Interviewer: The target is the HigA family addiction module antitoxin from Alphaproteobacteria: MNLPKTEIARRLGISRQTLYDLIEERQPVTPAMALRLGRLFGNAPEFWANLQRDLDLRTLEVRMASELAAIESIAA

The starting antibody Fv, numbered sequentially along its heavy (H:) and light (L:) chains, is: VH: EVQLVESGPSLVKPSQTLSLTCSVTGDSAPIHYLNWIRKFPGNKLEFMGYINQLGNTDYKPSLKSRISITRDTSKNQYFLQLNSVTAEDTATYYCARSDIPSLALLGAFLYWGQGTSVTVSS VL: DIQMTQTTSSLSASLGDGITISCRASQDIYKFLNWYQQKPDGTVKLLIYYASRLFSGVPSRFSGSGSGTDYSLTISNLEQEDIATYFCQQSDGEYLTFGGGTKLEIK

Designer: All structures and outcomes here are computed, with nothing measured in a lab.

Interviewer: Is H:Y50S/H:P101L a gain or a loss for binding?

Designer: A large predicted gain, making this the working design. In CDR-H2, serine gives up tyrosine's packing and hydrogen bond with target M1, and H:Y33 packs there instead. In CDR-H3, H:L101 only grazes target F47 and L51, as proline did. Other contacts disappear too, so the gain has no clear explanation.

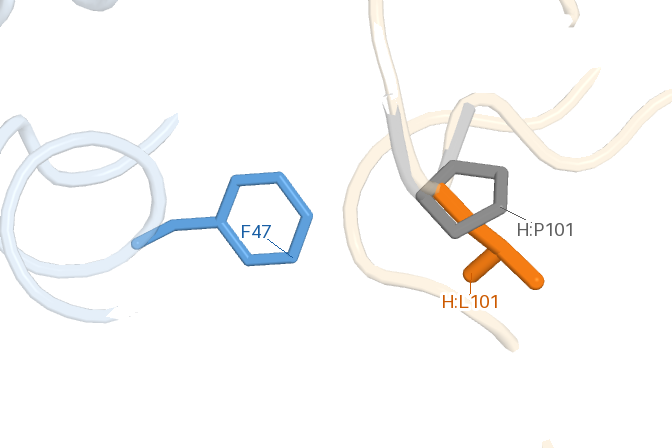
H:P101L near target F47, with the old side chain gray, the new one orange and the target blue. Each close-up shows one of several predicted models, with close polar atoms joined by dashes; the text follows the consensus of the predictions, so the two can differ.

Interviewer: Would you expect H:G107N/L:D92S to destabilise the complex?

Designer: Yes, the prediction is much worse. In CDR-L3, serine loses aspartate's salt bridge to target R16, and neighbouring L:G93 loses its backbone hydrogen bond to N2. H:N107 merely brushes the target's N-terminus. Losing the charge pair may matter, though neither mutation is isolated.

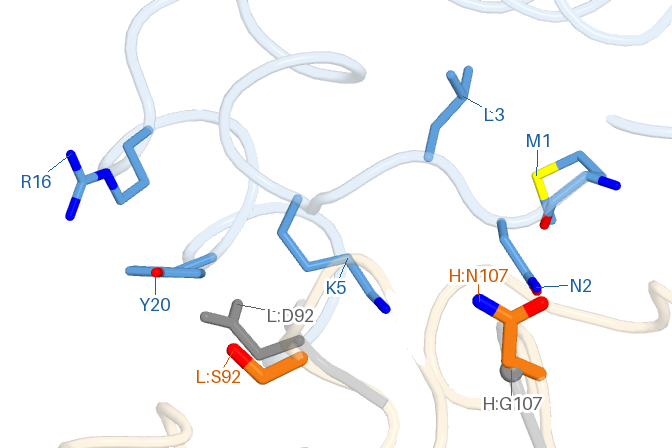
L:D92S and H:G107N with target M1, N2, K5 and R16.

Interviewer: Would H:D58S/L:D92Y leave binding unaffected?

Designer: No, predicted binding drops. H:S58 still packs against target M1. L:Y92 lies against K5 and hydrogen-bonds to R16, but a neutral side chain cannot keep the salt bridge, which again suggests a preference for acid here.

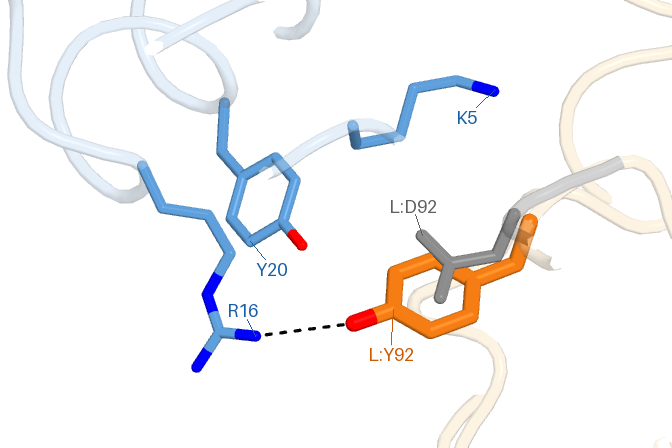
L:D92Y with target K5, R16 and Y20.

Interviewer: If the binder carried H:Y33N/H:A104K, would it bind more strongly?

Designer: Yes, it is predicted to, and this becomes the working design. In CDR-H1, asparagine keeps tyrosine's packing and hydrogen bond with target M1. In CDR-H3, where alanine hardly reached target I23, lysine hydrogen-bonds to its backbone, as L:R53 formerly did, and forms a salt bridge with E25. That charge pair plausibly helps, though the mutations share the credit.

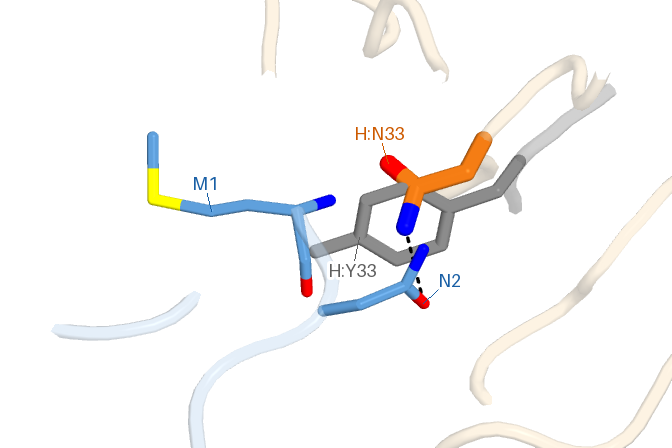
H:Y33N beside target M1 and N2.

Interviewer: After H:L106T/L:K31Y, does binding go down?

Designer: Yes, sharply in the prediction, and the model cannot place the binder reliably. H:L106 packed against target K5 and F41, while L:K31 in CDR-L1 paired with E24. Shrinking a hydrophobic side chain and removing a charge could each hurt.

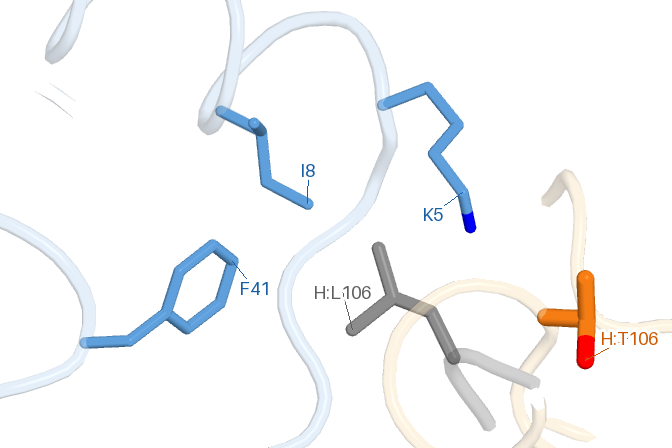
H:L106T laid onto the earlier design's pose, with target K5, I8 and F41.

Interviewer: Does H:I31V/H:L103G bring stronger binding than the working design?

Designer: No, predicted binding weakens greatly, with no dependable arrangement. H:I31 touched target N43, and valine trims it only slightly. Glycine, however, removes the whole leucine side chain that sat against I23, F41 and W48, so it is the likelier cause.

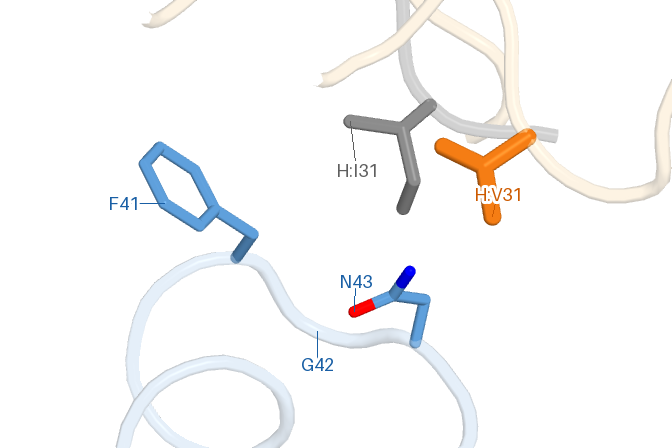
H:I31V with target F41, G42 and N43.

Interviewer: Is H:L103F/L:G93F a gain or a loss?

Designer: A large predicted loss. H:F103 keeps target I23 and W48 but trades F41 for L37, and H:I100 loses W48. L:F93, like glycine, scarcely meets P4. The ring may fit the hydrophobic patch poorly, or the light loop may need glycine's flexibility.

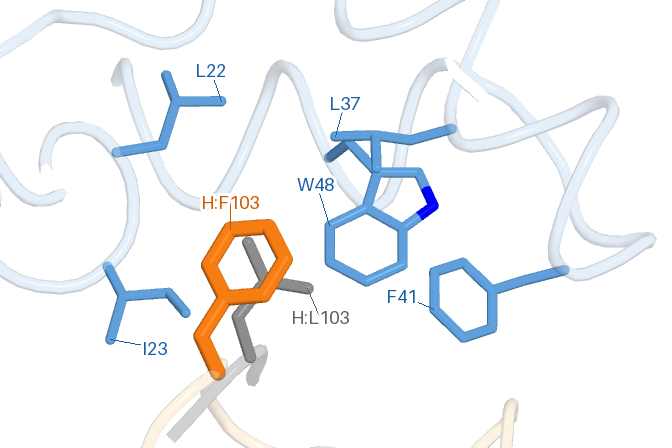
H:L103F among target I23, L37, F41 and W48.

Interviewer: Would you expect H:K104Y/L:G93S to destabilise the complex?

Designer: Yes, severely, by prediction, leaving the binder's position uncertain. Tyrosine cannot replace lysine's salt bridge to target E25. L:G93 had little contact, but its replacement again leaves flexibility as a possible factor.

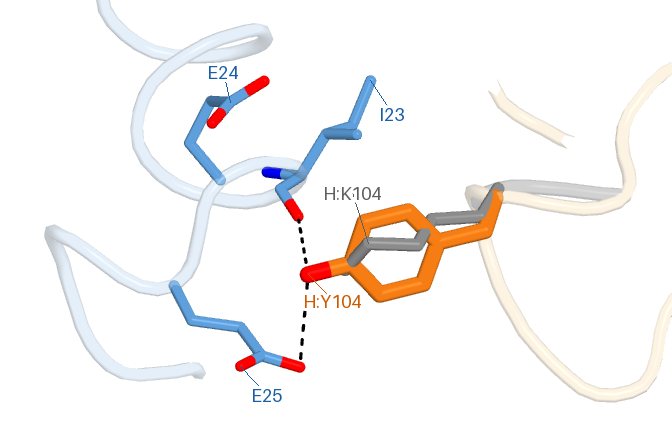
H:K104Y beside target I23, E24 and E25.

Interviewer: Would H:I100K/L:Y30M leave binding unaffected?

Designer: No, predicted binding falls steeply. H:I100 packed against target F41 and W48, but lysine keeps only F41. L:M30 retains tyrosine's contact with Y20 and loses R16. Both cover less of the target, and a charge probably suits the aromatic patch poorly.

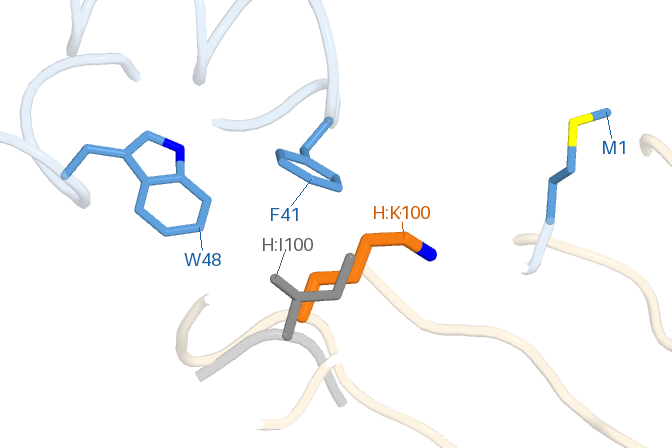
H:I100K with target M1, F41 and W48.

Interviewer: With H:L103I/L:Y30D, would binding get stronger?

Designer: No, it is predicted to be far weaker, and no convincing complex emerges. Isoleucine stays hydrophobic but branches closer to the backbone, perhaps spoiling leucine's fit against target I23, F41 and W48. Aspartate also removes the ring that lay against R16 and Y20.

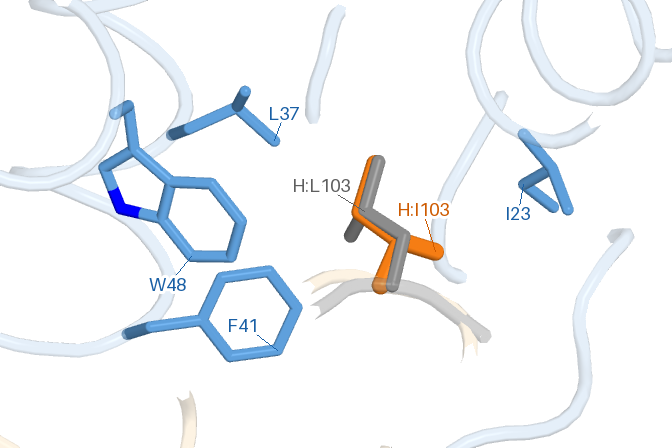
H:L103I with target I23, L37, F41 and W48.

Interviewer: After H:I31T/H:L106Y, does binding go down?

Designer: Yes, the modelled drop is large, with no trustworthy placement. Threonine makes the contact with target N43 more polar, and tyrosine adds bulk where leucine met K5 and F41. Both smaller and larger replacements for H:L106 accompany losses, hinting at a snug fit.

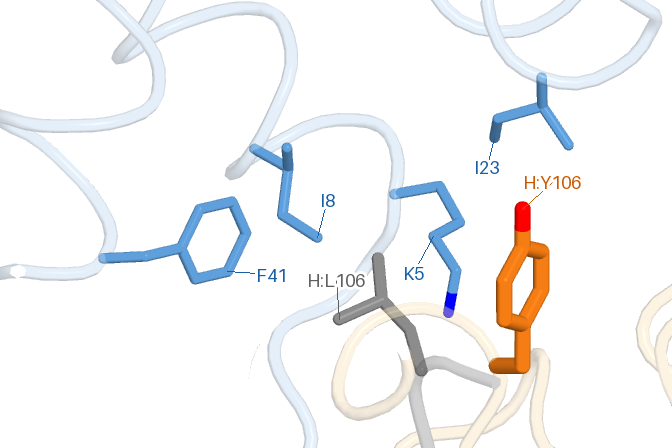
H:L106Y with target K5, I8, I23 and F41.

Interviewer: Does H:S50R/L:E94P strengthen binding?

Designer: No, predicted binding is much weaker. H:R50 packs against target N2, which serine only skimmed, and L:P94 keeps glutamate's contact with P4. Yet H:N33 loses its hold on M1, and L:D92 its backbone hydrogen bond to K5. Arginine may crowd the N-terminus, or proline may distort CDR-L3.

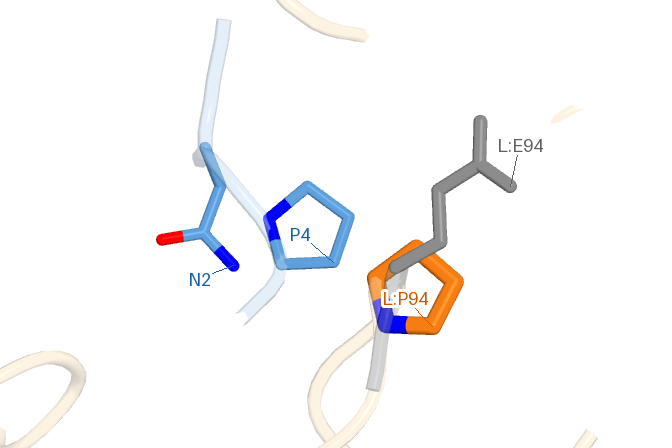
L:E94P beside target N2 and P4.

Interviewer: Is H:L103K/L:D92N a gain or a loss?

Designer: A heavy predicted loss, without a reliable binding mode. Lysine brings charge to leucine's place against target I23, F41 and W48, which is probably costly. L:D92 hydrogen-bonded to Y20 and the K5 backbone; asparagine could do likewise, but lacks the negative charge.

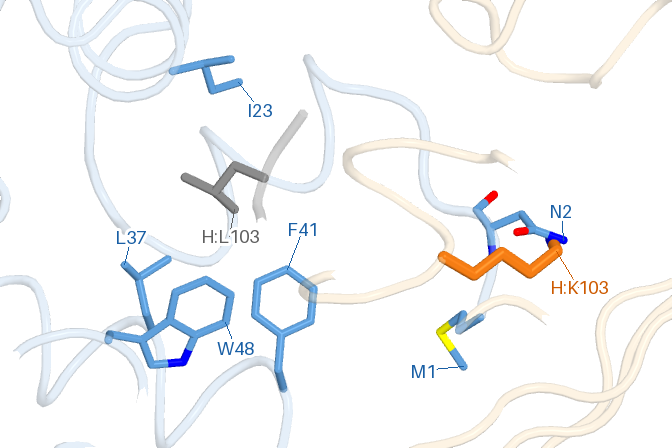
H:L103K laid onto the earlier design's pose, with target I23, L37, F41 and W48.

Interviewer: Would you expect H:I31V/L:F32H to destabilise the complex?

Designer: No, the complex is predicted to be more stable, and this becomes the working design. H:V31 keeps target N43 and adds F41, although H:L103 loses F41. L:H32 retains phenylalanine's packing on K5 and I23 but drops Y20. These exchanges do not clearly explain the gain. Valine's presence here does suggest that H:L103G drove the earlier loss.

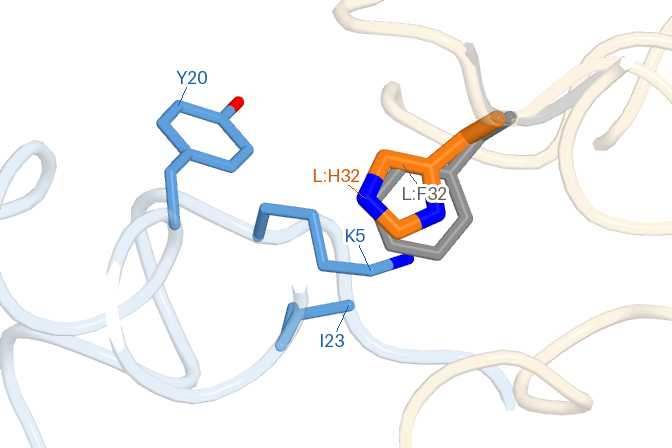
L:F32H with target K5, Y20 and I23.

Interviewer: Would H:S102F/L:L96F leave binding unaffected?

Designer: No, predicted binding drops a long way, and the complex cannot be modelled with confidence. H:S102 lightly touched target W48 and L51, while L:L96 packed against N2. Either site may lack room for a ring.

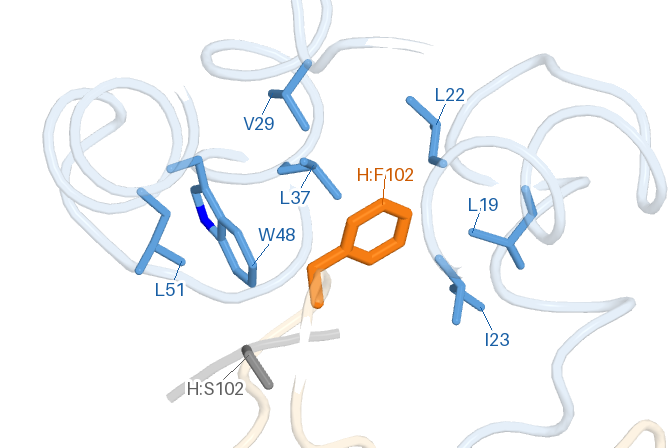
H:S102F near target L22, I23, W48 and L51.

Interviewer: Which candidate is best overall?

Designer: The one carrying H:I31V/H:Y33N/H:Y50S/H:P101L/H:A104K/L:F32H, with a confident modelled interface and far better predicted binding than the start: VH: EVQLVESGPSLVKPSQTLSLTCSVTGDSAPVHNLNWIRKFPGNKLEFMGSINQLGNTDYKPSLKSRISITRDTSKNQYFLQLNSVTAEDTATYYCARSDILSLKLLGAFLYWGQGTSVTVSS VL: DIQMTQTTSSLSASLGDGITISCRASQDIYKHLNWYQQKPDGTVKLLIYYASRLFSGVPSRFSGSGSGTDYSLTISNLEQEDIATYFCQQSDGEYLTFGGGTKLEIK

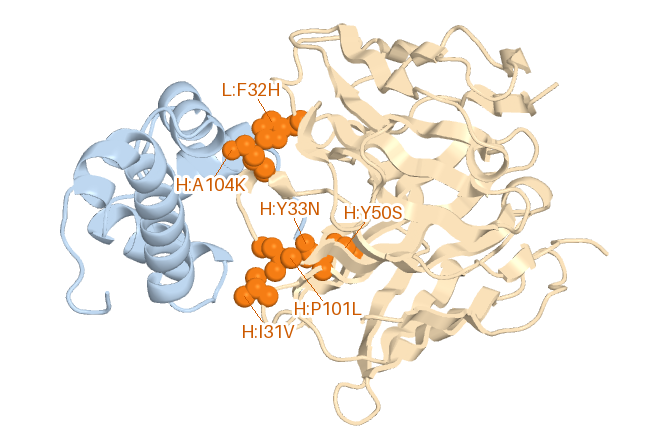
The final complex, with the target pale blue, the binder pale orange and changed side chains as orange spheres.

Interviewer: What does this target want from a binder?

Designer: The predictions favor aliphatic side chains on its hydrophobic patch: H:I100 against target F41 and W48, H:L103 against I23 and W48, and H:L106 and H:V31 against F41. Around it they favor complementary charges, with H:K104 meeting E25, L:K31 meeting E24 and L:D92 meeting R16. Rings suit L:Y30 against Y20, L:H32 against K5 and I23, and L:Y50 against I23 and E24. Small polar residues, H:N33, H:N35 and H:S50, hydrogen-bond to N2.

They disfavor putting charge on the hydrophobic patch, reshaping its leucines, removing the salt bridges, replacing L:G93, or adding bulk at H:S50, H:S102 or L:L96. Since every candidate pairs two mutations, each preference remains an inference.